The target is a divalent cation tolerance protein from Cerasicoccus: MNPADPKIAIGWTTAPQREVAESIGRALVDQKLVACAQVTGPVTSIYRWQSKLCQEEEFRLILKFSANRQEAVRDALLALHPYDTPQWIVTLADSSSTDYAAWVGGG

The starting binder is a 113-residue nanobody: DVQLVESGGGLVQPGGSLRLSCAASESLSEIDILAWYRQGPGEQRELVAVIFLSGYTKYADSVKGRFTISRDNAKNMVYLLMSNLRPEDTAVYYCNRFYPEPWGQGTQVTVSS

Predicted starting complex, target first:
């Protein structure tokens, strides 16, 4: 990895409807906080909350952005997202193709 | 670009209520996200409330339970109903799409005894 280029970060979240995930993704791309937003699903989310086993349909939103924007992306996502406690998990890419990394970082 | 004009501000006593309005120059039916922001004296502008085209909403913690955002797409209007107002709610309130849009003039809300 070129030390001058920031790593690609991948942000993971879910939304209650496809349209909501798409709206969030569009907003973050329009703000130039993320280079790419991908919506997929539905997924079945199974988890415990307040001592209850929950199961619900959600839609996954995957965001690609430069790691140096991670805090700005997190703050925007948390401010916008309709859940009080939305999923937000970030992973850093070990590697990527040179042209793709340049596009994410510059564009 | 859509133009958004805020109105409905004024002087109100603590504990009072006020409804802000935002008139759009074109149809809101294709605008995914609309929001109210506010800026108090010497402060940075902050997001107050968000409404999605789907009807989902999100509120800043400081106003949760007291403010309600709504949209009437047929009338091209966005509203912010503010209840149980406090002096710290004093600010210029702005309606906008969720970034990046030019900011309007805003509407002043003053909560003072």
């Amino acid at each position: 990895m070129n030390p001058a280029d920031p790593k690609i970060a991948i942000g993971w979240t879910t939304a209650p409807q496809r349209e909501v995930a798409e709206s969030i993704g569009r907003a973050l791309v329009d703000q130039k906080l993320v280079a790419c937003a991908q919506v997929t699903g539905p997924v079945t989310s199974i988890y415990r909350w307040q001592s209850k086993l929950c199961q619900e349909e959600e839609f996954r939103l995957i965001l690609k952005f430069s790691a140096n924007r991670q805090e700005a992306v997190r703050d925007a996502l948390l401010a916008l997202h309709p859940y009080d406690t939305p999923q937000w998990i970030v992973t850093l890419a070990d590697s990527s193709s040179t042209d793709y990394a340049a596009w994410v970082g510059g564009g | 670009d859509v133009q958004l004009v805020e109105s409905g501000g004024g002087l109100v006593q603590p504990g009072g209520s006020l409804r802000l309005s935002c008139a759009a120059s074109e149809s809101l039916s294709e605008i995914d996200i609309l929001a109210w922001y506010r800026q108090g004296p010497g402060e940075q502008r902050e997001l107050v409330a968000v409404i999605f085209l789907s009807g989902y909403t999100k509120y800043a913690d400081s106003v949760k339970g007291r403010f309600t955002i709504s949209r009437d797409n047929a009338k091209n209007m966005v509203y912010l109903l503010m209840s149980n107002l406090r002096p710290e709610d004093t600010a210029v309130y702005y309606c906008n799409r969720f970034y990046p849009e030019p900011w309007g003039q805003g509407t002043q809300v003053t909560v003072s005894s």

The site spans two helical stretches of the target, around residues 19–31 and 78–80, and the loops beside them. It offers nonpolar side chains such as V20, I24, L80 and P82, along with charged ones such as R26 and D84. Numbering runs sequentially along each chain and follows no antibody scheme. Nothing here is measured: all structures and binding effects are computational predictions.

## Candidate 1

Binder Y56, in CDR2, rests against target P16, Q17, V20 and P82. What is your verdict on Y56→F: tighter, looser or the same?

About the same, by prediction. Phenylalanine keeps those contacts, which suggests that the ring matters more than the hydroxyl in this setting. The starting design remains the running best.

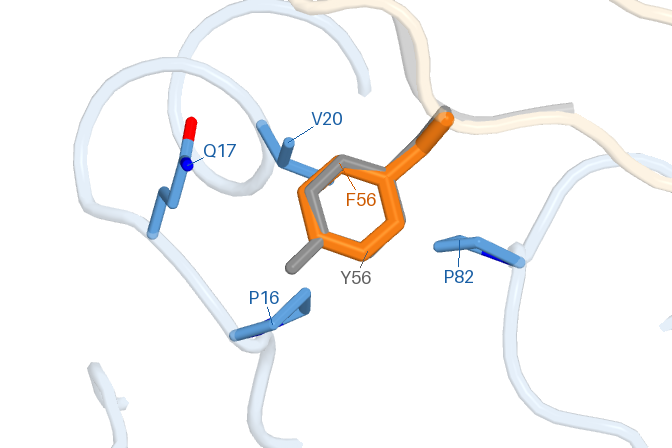
Y56→F beside target P16, Q17, V20 and P82, with the old side chain gray, the new one orange and target residues blue. The close-ups each come from a single predicted structure, whose polar contacts are dashed; the text counts only contacts that most of the models share.

## Candidate 2

Next to that ring, binder T57 only grazes target P82. Would you expect Y56→R + T57→S to raise or lower binding?

Lower it sharply, the prediction says, and no reliable pose emerges. Flexible, charged arginine may be a poor replacement for a ring lying on prolines and valine, though the serine could contribute. Neither is kept.

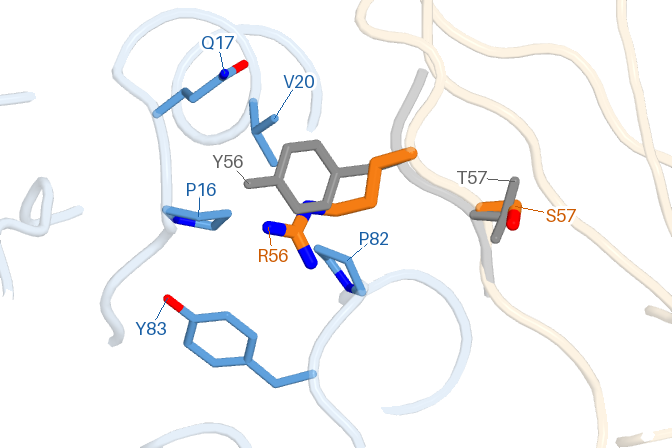
Y56→R + T57→S, overlaid on the earlier pose, near target P16, V20 and P82.

## Candidate 3

Binder D32, in CDR1, touches target S23 and forms a salt bridge with target R26. If D32→A is made, does binding suffer?

Yes, predicted binding suffers badly, and the nanobody cannot be placed with confidence. Alanine cannot pair with arginine, so the charge probably helps anchor this version of the binder. D32 stays.

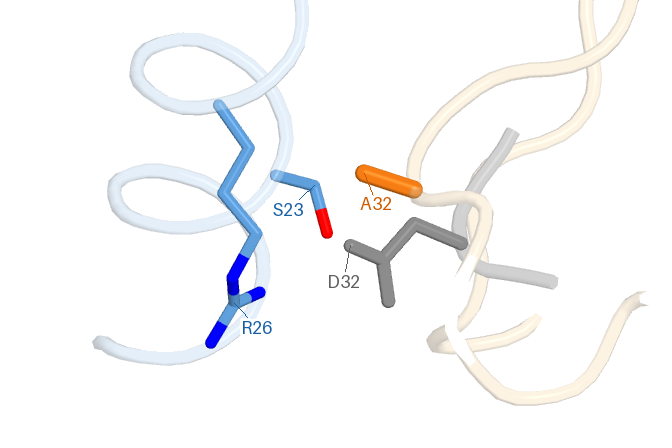
D32→A beside target S23 and R26.

## Candidate 4

Binder F52, in CDR2, nestles among target V20, S23, I24, L80 and P82, while Y99 in CDR3 leans on target Q31. Is F52→D + Y99→K worth making?

Probably not: binding is predicted to fall steeply, with no dependable pose. Burying a carboxylate in a mostly nonpolar patch is a likely cost, although the lysine's share is unknown. The running best stands.

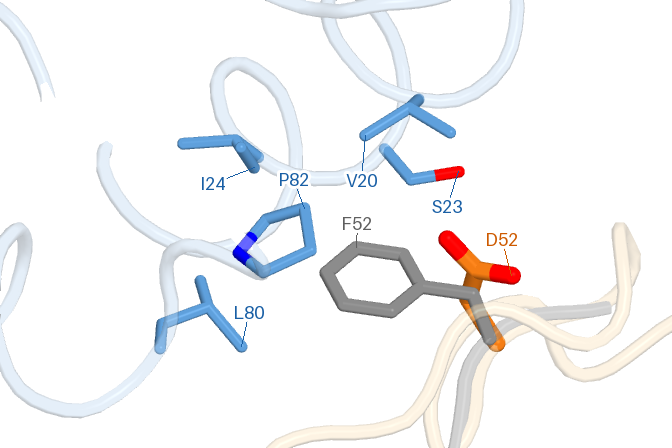
F52→D among target V20, S23, I24, L80 and P82.

## Candidate 5

Binder I33, in CDR1, touches target S23 and L80. K58, in CDR2, lies against target L80, H81 and P82 and hydrogen-bonds to the backbone of L78, H81 and Y83. Is I33→L + K58→L tighter, looser or the same?

Predicted binding is about the same, so neither is adopted. The pose shifts: L33 meets target A27 and L80, L58 touches target L80 and P82, and binder D32 gains a backbone hydrogen bond with target D30. The new contacts may offset the loss of lysine's bonds.

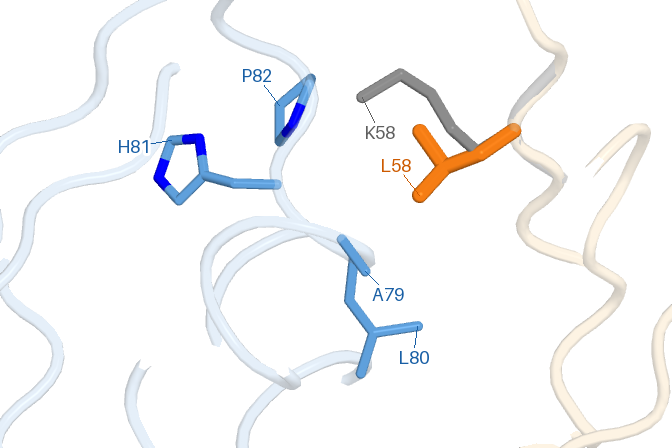
K58→L near target A79, L80, H81 and P82, with the old binder overlaid on the new pose.

## Candidate 6

Binder D32 pairs with target R26, and binder Y56 covers the patch around target P16 and P82. Should D32→N + Y56→R raise or lower binding?

A large drop is predicted, without a trustworthy pose, and the pair is discarded. Asparagine keeps aspartate's shape but loses its charge, while arginine gives up the ring. Either change could be responsible.

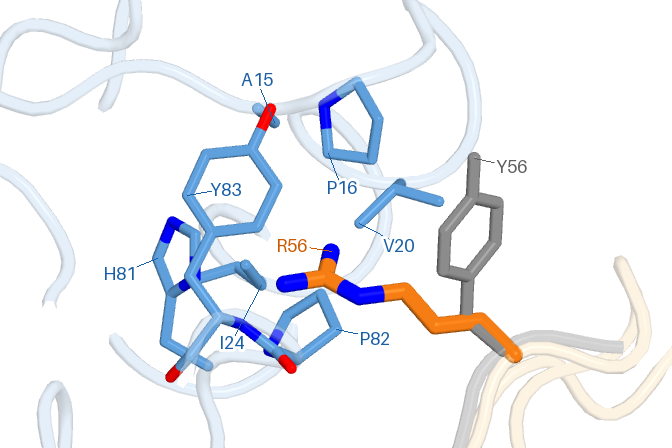
Y56→R, overlaid on the earlier pose, near target P16, V20, P82 and Y83.

## Candidate 7

Binder F52 contacts both target helices, at V20, S23 and I24 on one and L80 on the other. Would binding suffer with F52→W?

Yes, severely, according to the prediction, and no clear pose is found. Tryptophan is still aromatic, but its larger ring system probably does not fit the space. F52 is retained.

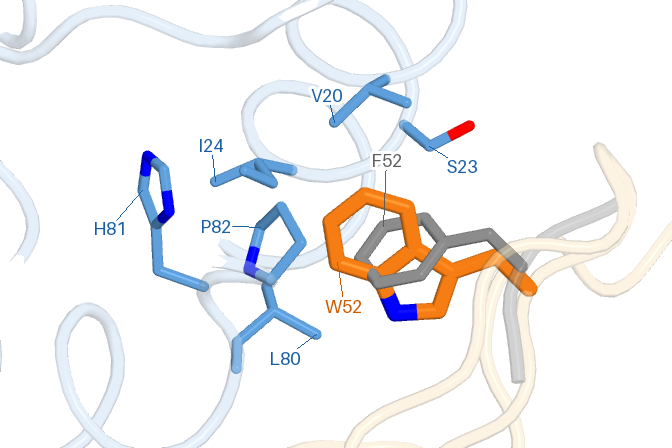
F52→W among target V20, S23, I24, L80 and P82.

## Candidate 8

Binder S54, in CDR2, brushes target Q17 and V20, while binder K58 bonds to the target backbone around H81. Is S54→A + K58→I a good trade?

Probably not; predicted binding plunges and the pose is uncertain, so both are dropped. Losing lysine is an incomplete explanation, since candidate 5 tolerates leucine there. Isoleucine's branching near the backbone, the missing serine hydroxyl or the absence of I33→L might make the difference.

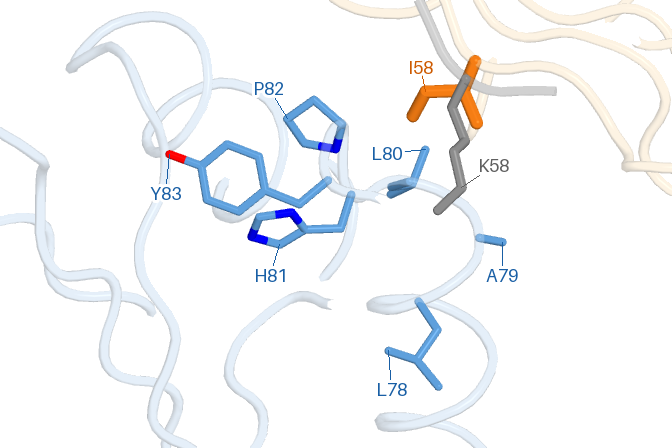
K58→I beside target L78, L80, H81, P82 and Y83.

## Candidate 9

In CDR3, Y99 rests on target Q31 and P100 scarcely reaches target D30. How do you judge Y99→N + P100→Y: tighter, looser or unchanged?

Tighter, by prediction, and this becomes the running best. N99 makes only slight contact with target Q31, but Y100 hydrogen-bonds to target D30. That bond may help, as may freeing the loop from proline's constraint, though the two substitutions cannot be credited separately.

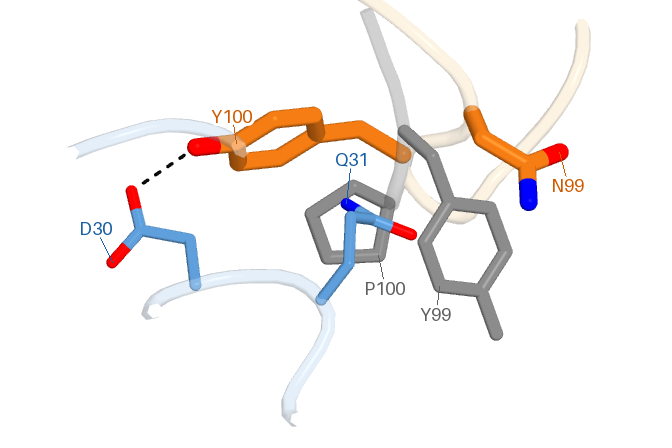
Y99→N + P100→Y beside target D30 and Q31.

## Candidate 10

F98, in CDR3, now touches target A27 and L80 and has a backbone hydrogen bond with target Q31. Binder T57 still skims target P82. Is T57→E + F98→D likely to raise or lower binding?

The computed result is much lower, and neither is kept. E57 remains peripheral, D98 touches only target A27, and binder Y100 loses its bond to target D30. A charge on this nonpolar surface is plausibly costly, and both new acids might repel the target's own.

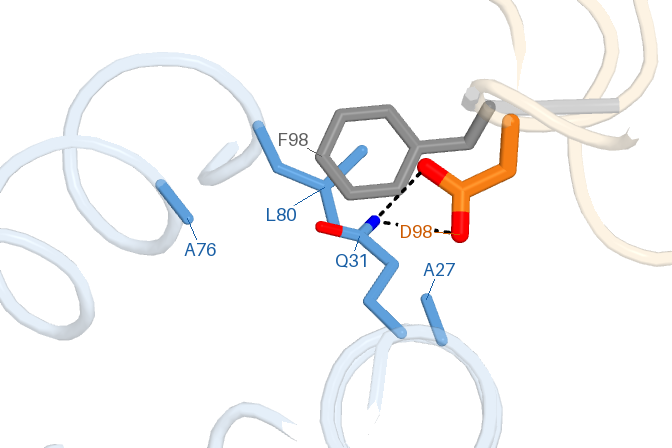
F98→D near target A27, Q31, A76 and L80.

## Candidate 11

Binder Y56 sits on target P16, Q17, V20 and P82, and binder Y100 bonds to target D30. Does binding suffer under Y56→R + Y100→L?

Yes, a heavy loss is predicted, with no settled pose, so the running best holds. Leucine cannot make tyrosine's side-chain hydrogen bond. Every candidate carrying R56 has also fared badly, which casts suspicion on it, although it never appears alone.

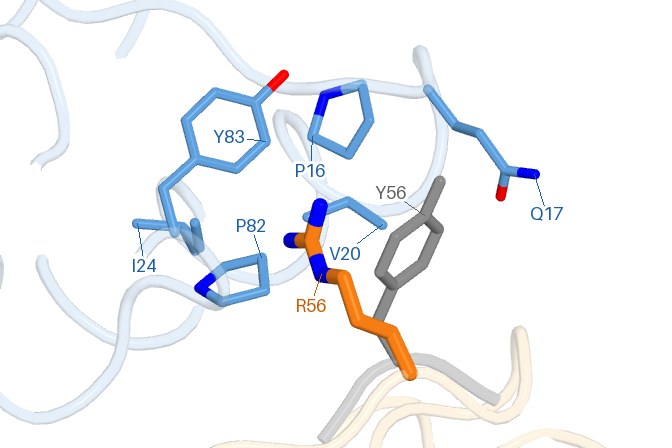
Y56→R, overlaid on the earlier pose, beside target P16, Q17, V20 and P82.

## Candidate 12

L53, in CDR2, has no lasting contact with the target, while binder F98 meets target A27, Q31 and L80. Is L53→Y + F98→I worth it?

Probably, yes. A gain is predicted, and both join the running best. Y53 lies against target E19 and makes a backbone hydrogen bond with it, while I98 keeps contact with target L80. Binder S54 also bonds to E19, and binder I31 gains a backbone bond with target S23 and contact with R26. Binder I33 and F52 let go of target L80, so the benefit may come from settling toward the other helix. Neither substitution is tested alone.

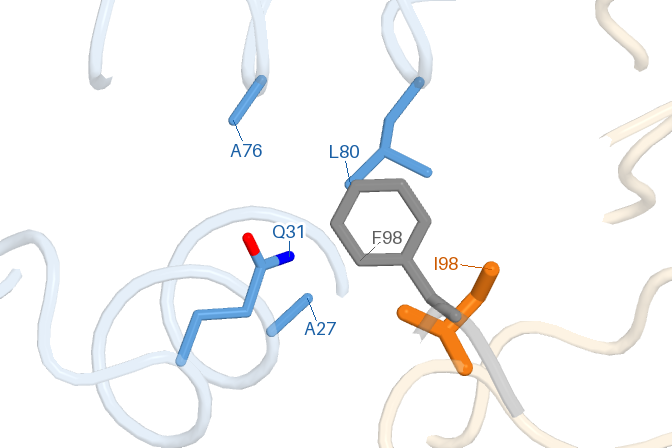
F98→I near target A27, Q31, A76 and L80.

## Candidate 13

I31, in CDR1, touches target S23 and R26, with that backbone bond to S23. Binder F52 contacts target V20, S23, I24 and P82. Your verdict on I31→P + F52→L?

Far looser, in the prediction, with no credible pose, and both are set aside. Proline restricts the backbone and lacks an amide hydrogen, while leucine lacks phenylalanine's flat face. Either could spoil the fit.

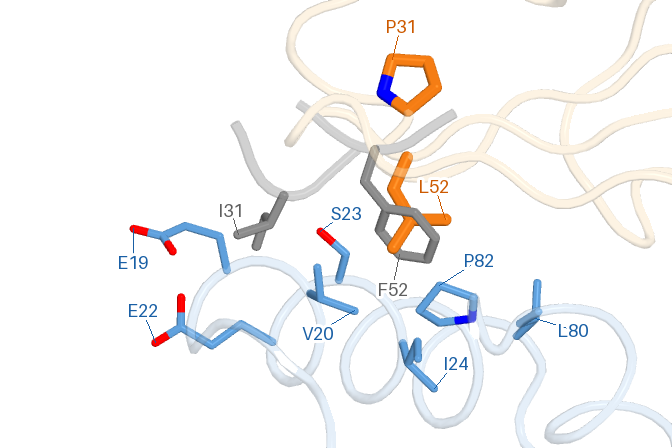
I31→P + F52→L near target V20, E22, S23, I24 and P82.

## Candidate 14

S29, in CDR1, lightly touches target R26, which is now also the hydrogen-bond partner of binder Y100. Would S29→A + Y100→G raise or lower binding?

It is expected to lower it greatly, so the running best stays. Neither new residue holds a contact, and binder I31 and Y53 lose their backbone bonds with the target. Glycine removes a bonding side chain and may loosen CDR3, though the alanine could share the blame.

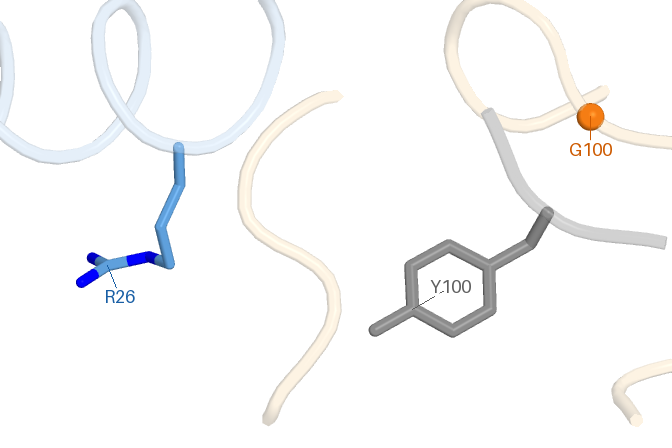
Y100→G beside target R26.

## Candidate 15

Binder Y56 still lies on target P16, Q17, V20 and P82. If Y56→F is made on the present running best, does binding suffer?

Yes, this time predicted binding falls a long way, and tyrosine stays. F56 keeps the same partners, so local contacts do not explain the loss. Elsewhere, binder I31 and Y53 lose their backbone bonds with target S23 and E19. A substitution that is neutral in one design can evidently be costly in another.

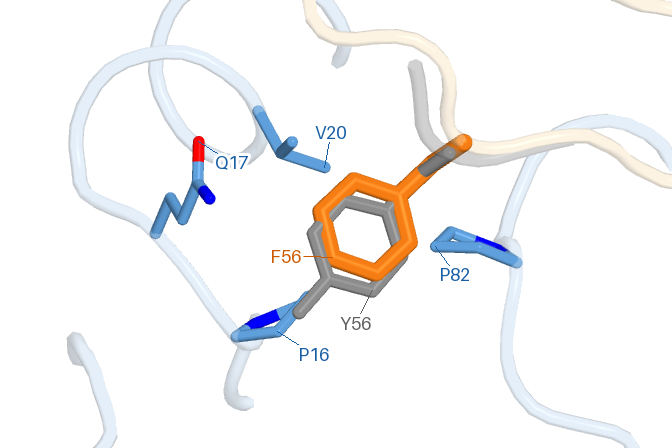
Y56→F against target P16, Q17, V20 and P82.

## Candidate 16

Binder F52 sits among target V20, S23, I24 and P82, and binder N99 now touches and hydrogen-bonds to target Q31. Is F52→Y + N99→R worthwhile?

Probably not; binding is predicted to fall, and the pair is not kept. In a shifted pose, Y52 bonds to the backbone of target L80 but leaves S23 and I24. R99 still bonds to target Q31 and reaches A76 and A79. Binder I31 and Y53 lose their backbone bonds, so the shift seems to cost more than it gains.

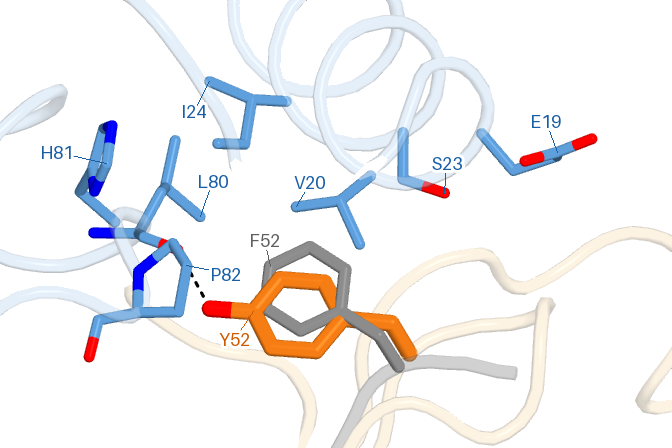
F52→Y among target V20, S23, I24, L80 and P82.

## Candidate 17

Binder I31 rests on target S23 and R26 and has a backbone bond with S23. Does I31→Y make binding tighter, looser or no different?

Tighter, as modelled, making this the running best. Y31 lies against target E22 and R26 and hydrogen-bonds to E22. Its longer reach and polar tip appear to suit this charged stretch of helix, enough to outweigh losing the S23 contacts and the salt bridge from binder D32 to target R26.

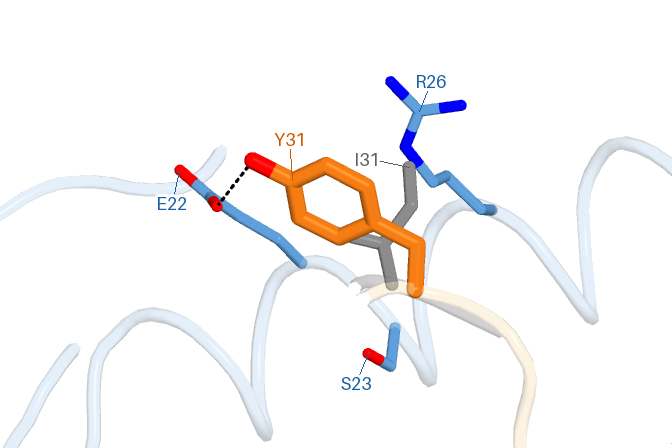
I31→Y beside target E22, S23 and R26.

## Candidate 18

Binder I33 touches target S23, as does binder F52, which also meets target V20, I24 and P82. Should I33→Y + F52→L raise or lower binding?

Lower it by a wide margin, the prediction says, and no convincing pose remains. Tyrosine may crowd position 33, or leucine may fill the space at 52 poorly. Neither is carried forward.

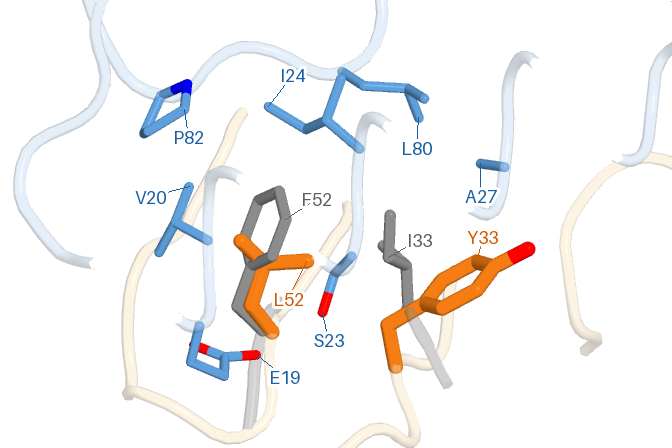
I33→Y + F52→L, overlaid on the earlier pose, near target V20, S23, I24, A27 and L80.

The best design overall comes from candidate 17: DVQLVESGGGLVQPGGSLRLSCAASESLSEYDILAWYRQGPGEQRELVAVIFYSGYTKYADSVKGRFTISRDNAKNMVYLLMSNLRPEDTAVYYCNRINYEPWGQGTQVTVSS

It carries I31→Y + L53→Y + F98→I + Y99→N + P100→Y. It is predicted to bind far better than the starting nanobody, and its interface is modelled with confidence.

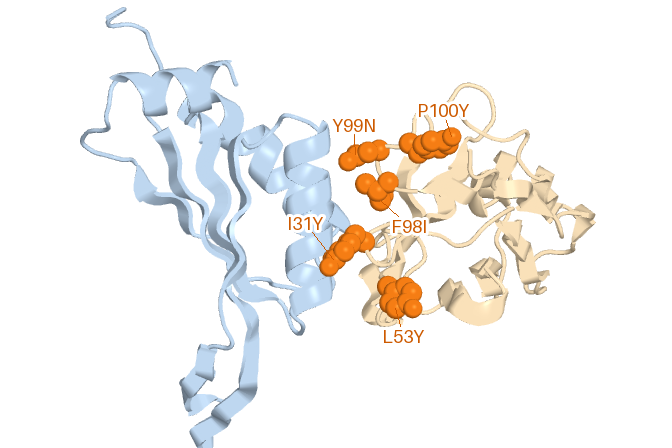
The whole final complex, with the target pale blue, the binder pale orange and side chains that differ from the start as orange spheres.

So what does this target want from a binder? The predictions favor aromatic rings on its nonpolar patch: phenylalanine at binder position 52, against target V20, I24 and P82, and tyrosine at 56, against target P16, V20 and P82. Aliphatic I33 and I98 on the binder cover target S23 and L80. Binder K58 bonds to the target backbone at H81 and Y83, though it can be replaced in at least one setting, and framework K64, never varied, pairs with target D84.

Around that core, the predictions favor residues that hydrogen-bond along the target helix: binder Y53 and S54 with target E19, binder Y31 with target E22, and binder N99 with target A27 and Q31. Binder D32 and Y100 seem useful in earlier designs, although neither is among the final contacts.

The predictions disfavor a bulkier ring at binder position 52, and every other replacement tried there also belongs to a poorer candidate. Arginine at 56, aspartate at 98, proline at 31 and leucine or glycine at 100 deserve caution too, although each is seen only in pairs. Even a change as small as removing the hydroxyl of Y56 needs judging afresh once the rest of the interface has changed.